Interviewer: The target is a DUF4274 domain-containing protein from Gammaproteobacteria, possibly a single domain of it, and the binder is a nanobody.

The target sequence is: MATDTEILADTPSDDLRQLALTYNWDDGFSFPTRIADHPNCDLAVALELFWLANSDAVYLGDSHKTSYNTFSQTLANRILNNHYSIGSGSFELPLTKVQVYNFRQRGLPDIFPTNINGVQA

The starting nanobody is: QVKLQESGGGLVQPGESLTLSCAVSVRLSSVYAVGWYRQAPGKQREMVASIYSNGKEHYLDSVKGRFTVSRDNTKNTVKLQMNSLKPEDTAIYYCNAYIIEDGTATNYWGQGTQVTVSS

Computed backbone of the complex, before any changes:
């Protein structure tokens, strides 16, 4: 409910990431969409959003885990088309190596199960 | 292992041009992104221009229209054409390769080359 007041035009990528990590996803996709559309949303933040939203299940058509949603589809397409720049942010996969292997065998593109080391100033 | 070597820096007058070149020791066709960053004294390193595996180019807003990044996959070289140089372009310029290996995307850097635009 107070999440809309915490995103400013100059909100840094690290703050966007923390907002995504603390967001209650039962509240829908409106706030995550503001993050994904933000000019400081870099590849690391985009990948964080992808996994937090269970976008892997949407991409792979696994309706048992997640209902189809346009947020995940749009986010996946943006990531695949290099919409998001490499910034300073890092992203650590919430997956084991076995889980990563299984995703690759199911046809998940390699960029999604990738740890991101950003560019540090 | 992964090695990047910049060349082409120097001292120029405002309005002049320079071409930076970077030799990369791995196949450019296999890297996720390659490009140029710069760091001016007392400032943080910033992206100047990058070219992604699909050919998409990203530029720092203040250099758009003046700088052009390009790659030659046959020669494994990345170039930065810098036109209409301004004193605020004075910095050390670093070649960067962003490589995905075993599920991790990592930055690799050259040693840098100095560009100085005298006022």
């Amino acid at each position: 409910m107070a999440t809309d007041t915490e995103i400013l035009a100059d909100t840094p990528s690290d703050d966007l990431r923390q907002l995504a990590l603390t967001y209650n996803w039962d509240d829908g996709f409106s706030f995550p969409t503001r993050i994904a559309d933000h000019p400081n949303c870099d590849l690391a933040v985009a990948l964080e959003l992808f996994w937090l939203a269970n976008s892997d299940a949407v991409y792979l058509g696994d309706s048992h885990k997640t209902s189809y949603n346009t947020f995940s589809q749009t986010l996946a397409n943006r990531i695949l088309n290099n919409h998001y720049s490499i910034g300073s942010g890092s992203f650590e996969l919430p997956l084991t190596k076995v889980q990563v292997y299984n995703f690759r065998q199911r046809g998940l593109p390699d960029i999604f199960p990738t740890n991101i080391n950003g560019v540090q100033a | 292992q992964v090695k990047l070597q910049e060349s082409g820096g120097g001292l120029v007058q405002p309005g002049e041009s320079l071409t930076l070149s970077c030799a990369v020791s791995v196949r450019l066709s296999s890297v996720y992104a390659v490009g140029w960053y710069r760091q001016a004294p007392g400032k943080q390193r910033e992206m100047v221009a990058s070219i992604y595996s699909n050919g998409k180019e990203h530029y720092l807003d203040s250099v758009k229209g003046r700088f052009t990044v390009s790659r030659d996959n046959t020669k494994n070289t990345v170039k930065l054409q810098m036109n209409s140089l301004k004193p605020e372009d004075t910095a050390i310029y670093y070649c960067n390769a962003y490589i995905i290996e075993d599920g991790t995307a990592t930055n690799y850097w050259g040693q840098g080359t100095q560009v100085t635009v005298s006022s």

Where do they meet?

Designer: Mainly along two loop stretches of the target, around Asn82 to Ile86 and Ile111 to Val119. The nanobody's binding loops CDR1 and CDR2 mostly face the first, while CDR3 runs along the second. Numbering is sequential along each chain and follows no antibody scheme. All structures and binding changes here are computed rather than measured.

Interviewer: The starting design is the current lead, and the first candidate is Ile100Thr. In CDR3, Ile100 rests against the target's Thr114. Is binding preserved?

Designer: No, it's predicted to be reduced. The variant has no reliable pose, so its contacts are unknown. Threonine is smaller and more polar than isoleucine, and may cover Thr114 less well.

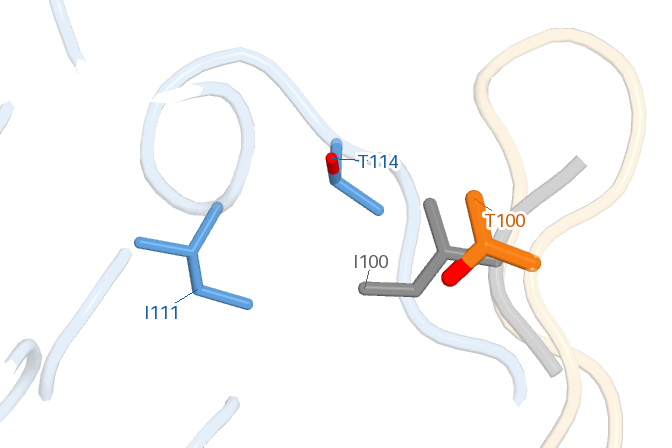
Ile100Thr is shown with the old side chain in gray, the new one in orange, and target residues Ile111 and Thr114 in blue. Dashes in these pictures mark polar contacts in a single prediction; the discussion ignores those that don't recur across predictions.

Interviewer: Tyr98, also in CDR3, touches the target's Ile86 and hydrogen-bonds to its Asn117 backbone. Does Tyr98Trp bind more tightly than the current lead?

Designer: No, less tightly, according to the prediction. Its placement is uncertain, but tryptophan's larger double ring may fit poorly between the two target loops.

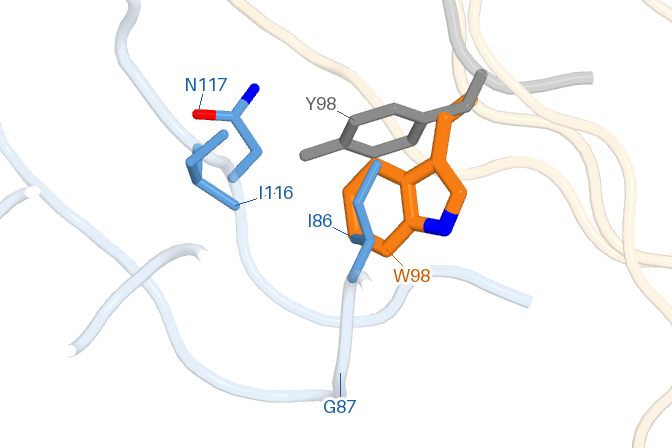
Tyr98Trp is shown with target residues Ile86, Gly87, Ile116 and Asn117.

Interviewer: In CDR1, Tyr32 hydrogen-bonds to the target's Asn82 and lies against its Ile86 and Ile111. Does Tyr32Val make a weaker binder?

Designer: Yes, a much weaker one is predicted, with no dependable pose. Tyrosine reaches both target stretches at once. Valine is probably too short for that, and its side chain cannot hydrogen-bond.

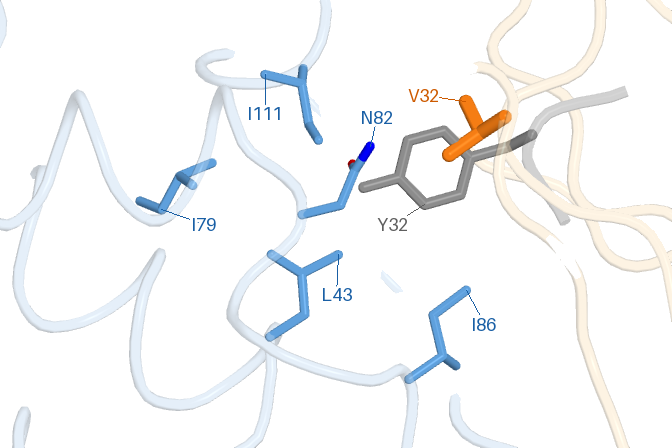
Tyr32Val is shown with target residues Asn82, Ile86 and Ile111.

Interviewer: Would Tyr32Ile, replacing the same bridging tyrosine, give the target a stronger partner than the current lead?

Designer: No, a far weaker one in the model. The new contacts are unclear, but a little more hydrocarbon than valine offers apparently cannot replace the ring and its hydroxyl.

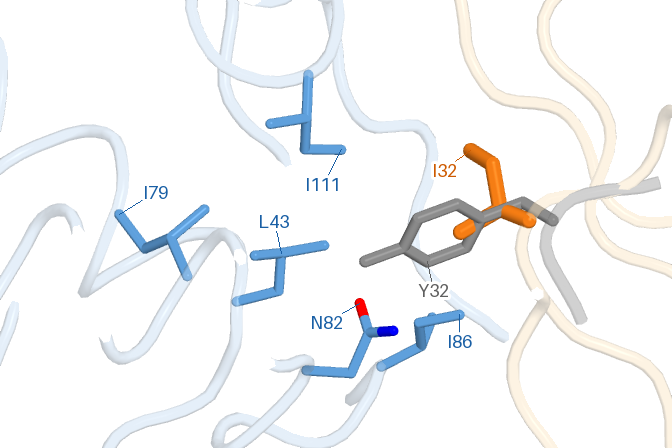
Tyr32Ile is shown among target residues Leu43, Ile79, Asn82, Ile86 and Ile111.

Interviewer: Lys56 in CDR2 leans on the target's Asn82. Suppose Lys56Leu is introduced. What happens to binding?

Designer: It is expected to weaken sharply, and no trustworthy arrangement emerges. Lysine's flexible chain can lie along a polar residue while keeping its charge in water, which branched, nonpolar leucine may be unable to imitate.

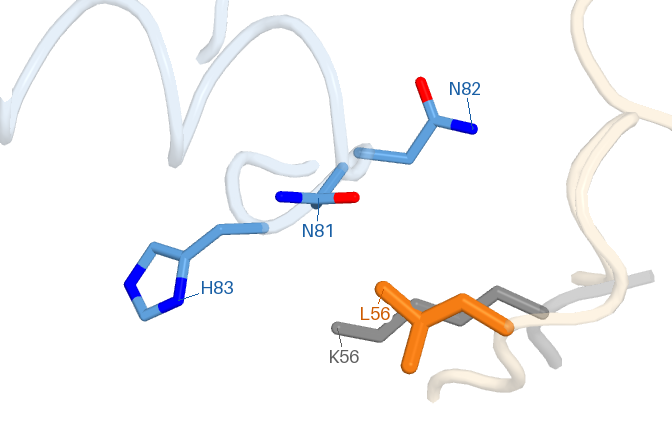
Lys56Leu is shown with target residues Asn81, Asn82 and His83.

Interviewer: Tyr52 in CDR2 contacts the target's Asn82 and Ile86, and hydrogen-bonds to the Ile86 backbone. Is binding preserved in Tyr52His?

Designer: No, predicted binding is greatly reduced. With the pose unresolved, I can only suggest that histidine's smaller, polar ring sits poorly across those residues.

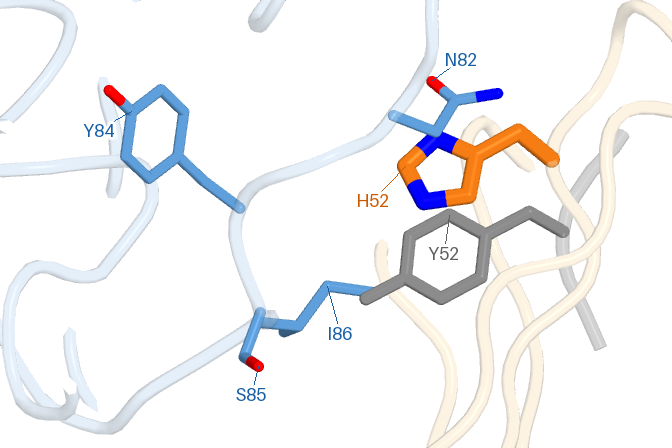
Tyr52His is shown with target residues Asn82, Tyr84, Ser85 and Ile86.

Interviewer: Asn107 in CDR3 hydrogen-bonds to the target's backbone at Asn117 and Gly118. Does Asn107Gln bind more tightly than the current lead?

Designer: No, far less tightly in the prediction, which cannot place it with confidence. Glutamine carries the same amide one carbon farther out, so it may lose those bonds without gaining anything in return.

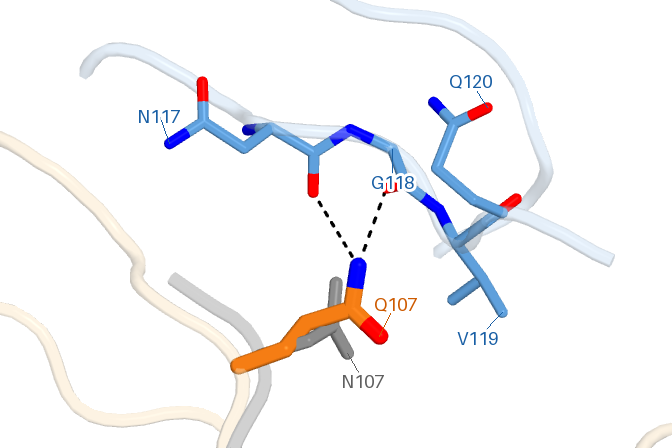
Asn107Gln is shown with target residues Asn117, Gly118, Val119 and Gln120.

Interviewer: Ala105 in CDR3 pairs backbone to backbone with the target's Asn115 and Asn117. Does Ala105His make the nanobody a weaker binder?

Designer: Yes, much weaker as modelled, and the geometry is uncertain. Backbone pairing brings two chains close together, so a ring replacing the methyl group may push them apart.

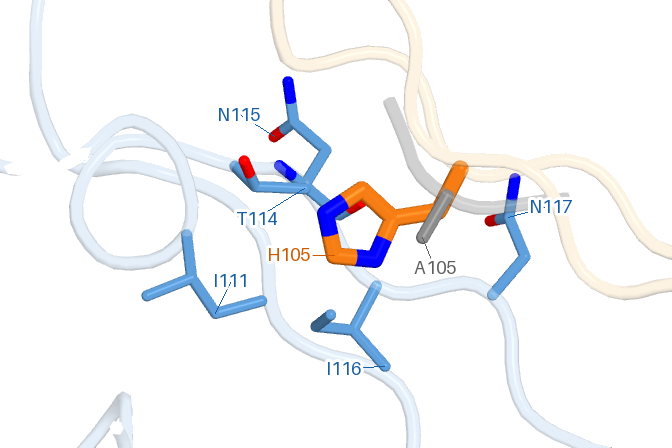
Ala105His is overlaid on the earlier design's pose, with target residues Asn115, Ile116 and Asn117.

Interviewer: Does Ala105Tyr, at that same paired position, give the target a stronger partner?

Designer: No, the computed result is a far weaker one, again without a credible pose. Together with histidine, it suggests there is little room for bulk here.

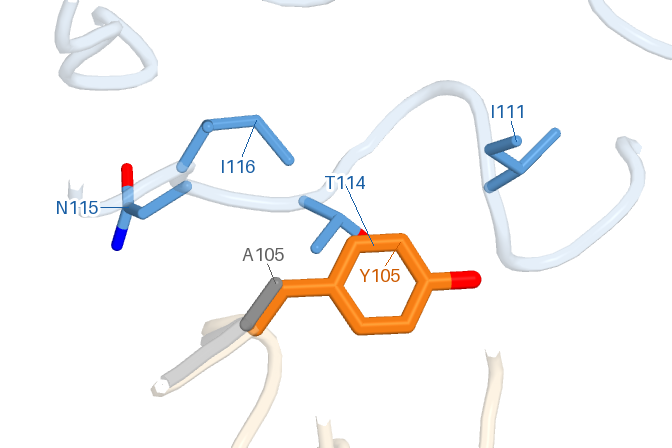
Ala105Tyr is shown with target residues Ile111, Thr114, Asn115 and Ile116.

Interviewer: Return to the nanobody's Tyr32, which touches target residues Asn82, Ile86 and Ile111. What would happen with Tyr32Asn?

Designer: Binding is predicted to weaken greatly. No contacts can be assigned reliably. Asparagine can form hydrogen bonds, but probably lacks the reach and nonpolar surface to cover the isoleucines.

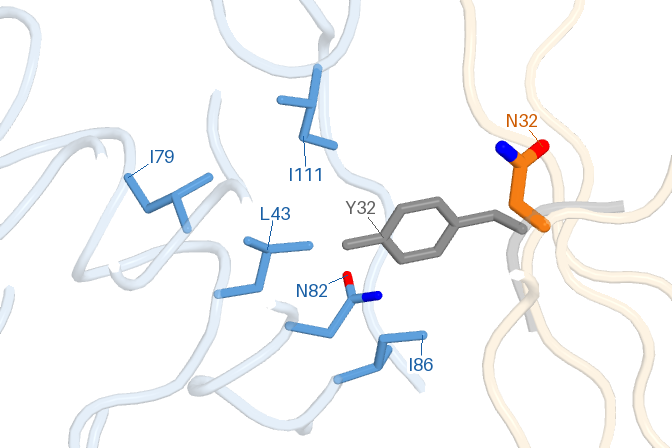
Tyr32Asn is overlaid on the earlier design's pose, with target residues Asn82, Ile86 and Ile111.

Interviewer: And is binding preserved when Tyr32Glu replaces that tyrosine?

Designer: No, it's heavily reduced in the model, and the pose is unsettled. Glutamate is longer than asparagine, but lacks the ring and may put a charge against hydrophobic side chains, where shedding water is costly.

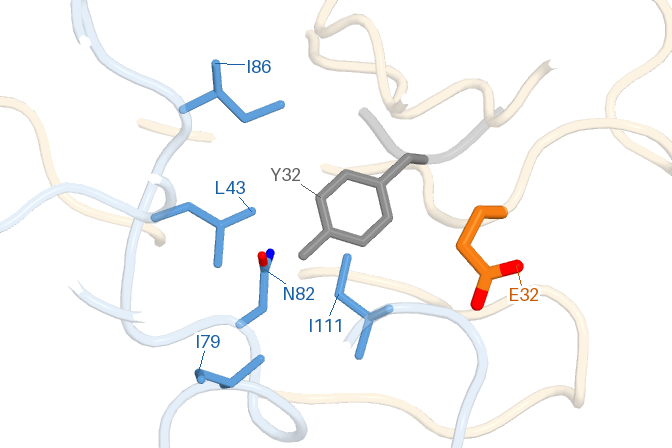
Tyr32Glu is shown among target residues Leu43, Ile79, Asn82, Ile86 and Ile111.

Interviewer: Tyr52Trp changes the CDR2 ring lying on the target's Asn82 and Ile86. Does this candidate bind more tightly than the current lead?

Designer: No, it's predicted to bind much less tightly. There is no firm structure to interpret, though tryptophan may be too broad for the space tyrosine occupies.

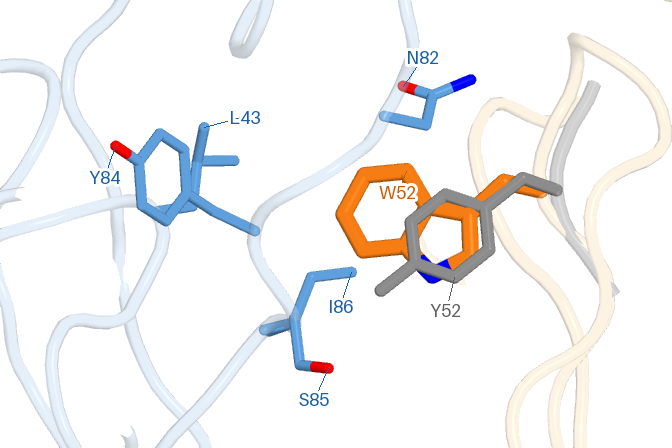
Tyr52Trp is overlaid on the earlier design's pose, with target residues Asn82, Tyr84, Ser85 and Ile86.

Interviewer: Asn107His replaces the CDR3 amide that bonds to the target's Asn117 and Gly118 backbone. Does it make a weaker binder?

Designer: Not weaker; it's predicted to be stronger, in fact, and becomes the current lead. His107 gives up those bonds and rests on the target's Val119, while the nanobody's His58 gains contact with the target's Tyr84. A flat ring against valine may supply compensation that glutamine cannot.

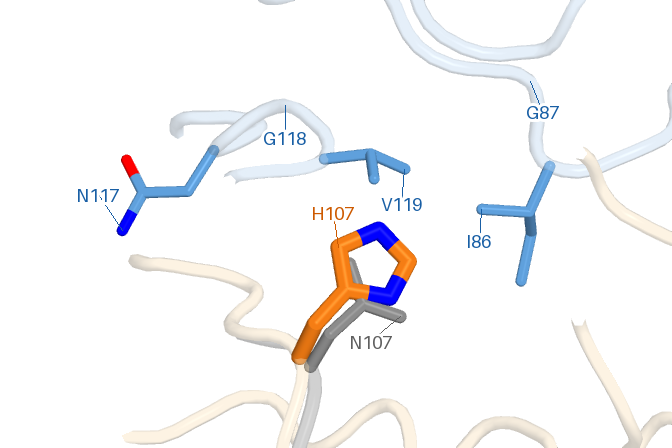
Asn107His is shown with target residues Gly87, Asn117, Gly118 and Val119.

Interviewer: In this lead, Tyr52 still touches the target's Asn82 and Ile86, but its hydrogen bond goes to the target's Tyr84 backbone. Does adding Tyr52Phe give a stronger partner?

Designer: Yes, a stronger one by prediction, so Tyr52Phe/Asn107His is now the current lead. Phe52 keeps the packing without the hydroxyl, and the nanobody's Asn54 gains a hydrogen bond to the target's Asn81 backbone. Perhaps the hydroxyl's bond does not repay the cost of removing it from water.

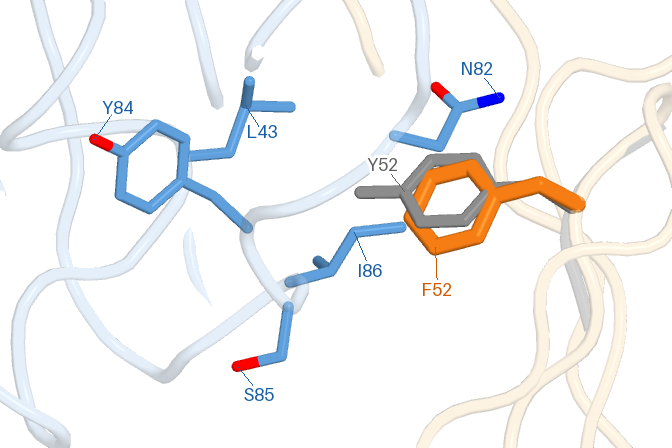
Tyr52Phe is shown with target residues Asn82, Tyr84, Ser85 and Ile86.

Interviewer: Suppose Tyr98Phe is added, where the CDR3 tyrosine meets the target's Ile86 and bonds to its Asn117 backbone. What happens?

Designer: Binding is expected to improve, making Tyr52Phe/Tyr98Phe/Asn107His the current lead. Phe98 loses the hydrogen bond but contacts both Ile86 and Ile116 of the target. That hydrophobic pair plausibly suits a plain ring smaller than tryptophan's.

The surroundings shift too. The nanobody's Tyr32 and Ala33 gain contact with Ile86, and its Tyr37 bonds to the target's Gly87 backbone. Tyr32 leaves the target's Leu43, while the nanobody's Asn54 loses its bond to target Asn81 and its packing against target Asn82.

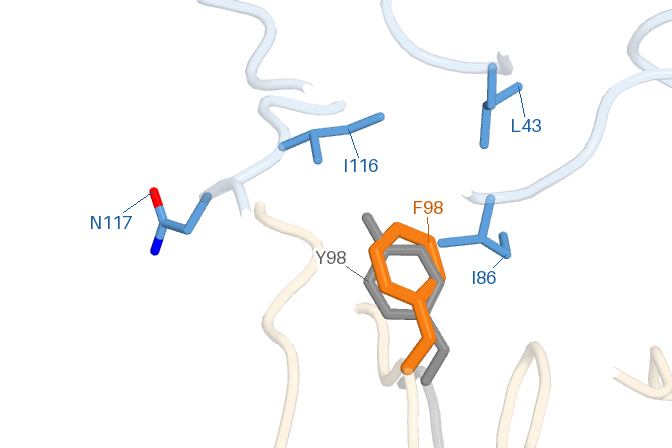
Tyr98Phe is shown with target residues Leu43, Ile86, Ile116 and Asn117.

Interviewer: The nanobody's Phe52 now lies against the target's Asn82 and Ile86. Is binding preserved in Phe52Gln?

Designer: Yes, essentially preserved in the model, and the current lead keeps phenylalanine. Gln52 retains that packing and hydrogen-bonds to the target's Asn82 and Tyr84 backbone, while the nanobody's Asn54 recovers the contacts just lost. An aromatic ring therefore seems optional in this lead. Flexible glutamine may adapt where histidine and tryptophan cannot, although those mutations belong to the starting background.

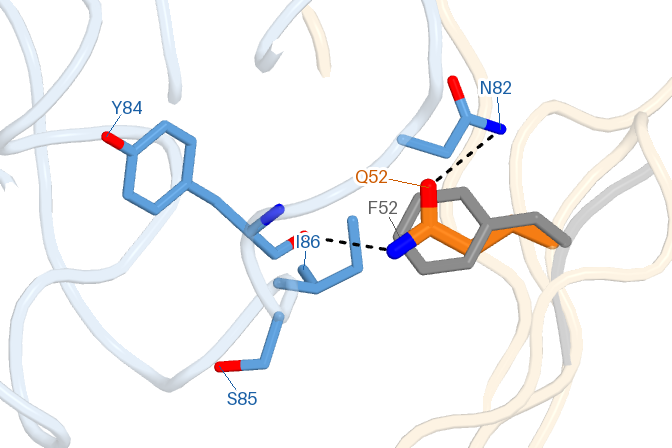
Phe52Gln is shown with target residues Asn82, Tyr84, Ser85 and Ile86.

Interviewer: Ala33 in CDR1 touches the target's Ile86. Does Ala33Trp bind more tightly than the current lead?

Designer: No, far less tightly as computed. Trp33 still touches Ile86, and hydrogen bonds appear from the nanobody's Thr106 to target Asn117 and from its His107 to the target's Gly87 backbone. But in the nanobody's framework, Tyr37 loses its bond and packing with Gly87, and Arg45 loses contact with target Val119. The bulky ring may tilt the framework away.

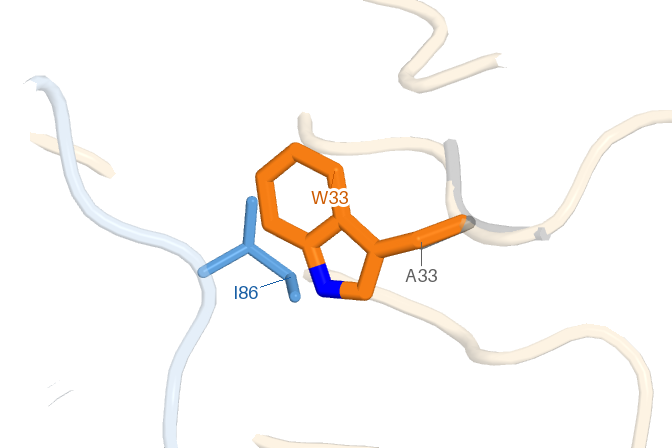
Ala33Trp is shown with target residue Ile86.

Interviewer: Thr106 in CDR3 only grazes the target's Asn117. Does Thr106Ser make a weaker binder?

Designer: Not weaker, just equivalent in the prediction, so the current lead stays. Ser106 hydrogen-bonds to Asn117, but that may merely replace a bond to water.

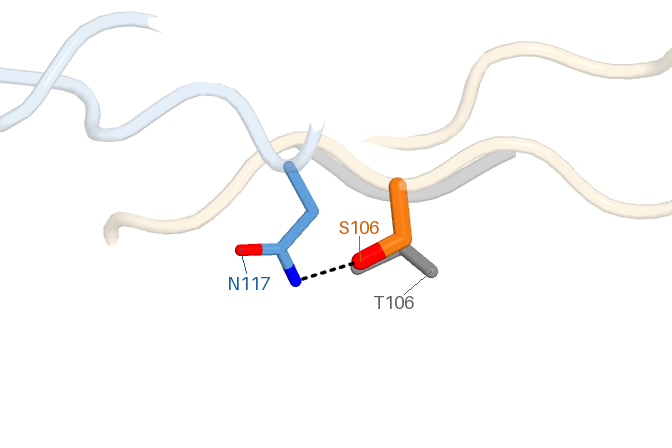
Thr106Ser is shown with target residue Asn117.

Interviewer: Does Thr106Asp, at that same glancing contact, give the target a stronger partner than the current lead?

Designer: No, an equivalent one is predicted, and threonine is retained. Asp106 both hydrogen-bonds to the target's Asn117 and presses against it. The contacts alone don't explain why this brings no gain.

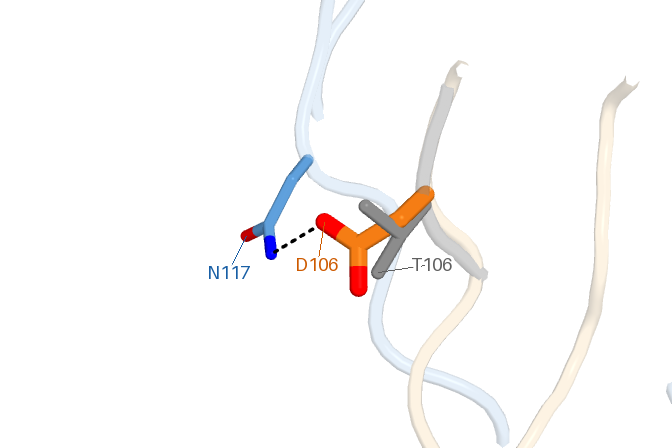
Thr106Asp is shown with target residue Asn117.

Interviewer: Which design comes out best overall?

Designer: Tyr52Phe/Tyr98Phe/Asn107His. It is predicted to bind far better than the starting nanobody, and its interface is modelled with confidence.

Its sequence is: QVKLQESGGGLVQPGESLTLSCAVSVRLSSVYAVGWYRQAPGKQREMVASIFSNGKEHYLDSVKGRFTVSRDNTKNTVKLQMNSLKPEDTAIYYCNAFIIEDGTATHYWGQGTQVTVSS

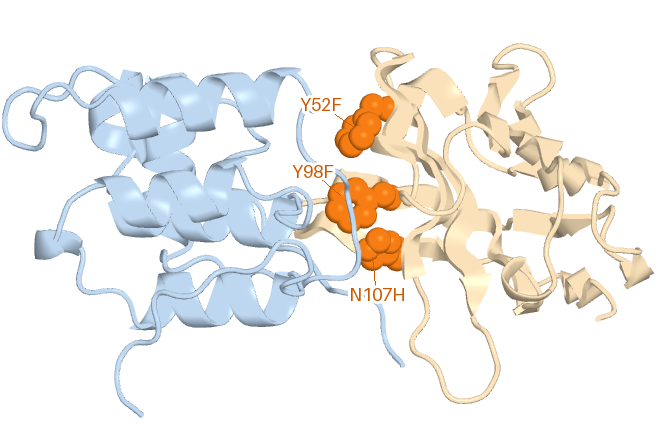
The whole final complex is shown with the target in pale blue, the nanobody in pale orange, and side chains that differ from the start as orange spheres.

Interviewer: What does this target want from a binder?

Designer: The predictions favor closely fitting rings against the target's Ile86, Ile116 and Val119. On the nanobody, that means Phe98 against both isoleucines, His107 against the valine, and Phe52 across the target's Asn82 and Ile86, where glutamine does about as well. Each retained mutation gives up hydrogen bonding from that side chain while keeping or adding packing, so fit appears to matter more than polar contacts at these positions.

They also favor keeping the nanobody's Tyr32, whose ring and hydroxyl span the two target stretches, Lys56 beside target Asn82, and Ile100 against target Thr114. Small Ala105 suits the place where CDR3 pairs with the target's backbone. Framework residues Tyr37, Arg45 and Trp109 gather around the target's Val119, though no candidate tests them directly.

The predictions argue against nonaromatic replacements at nanobody position 32, bulky rings at 33 and 105, tryptophan at 52 and 98, histidine at 52, leucine at 56, threonine at 100 and glutamine at 107. Position 106 accepts serine or aspartate without a predicted benefit, so an added hydrogen bond is not enough reason to keep a mutation.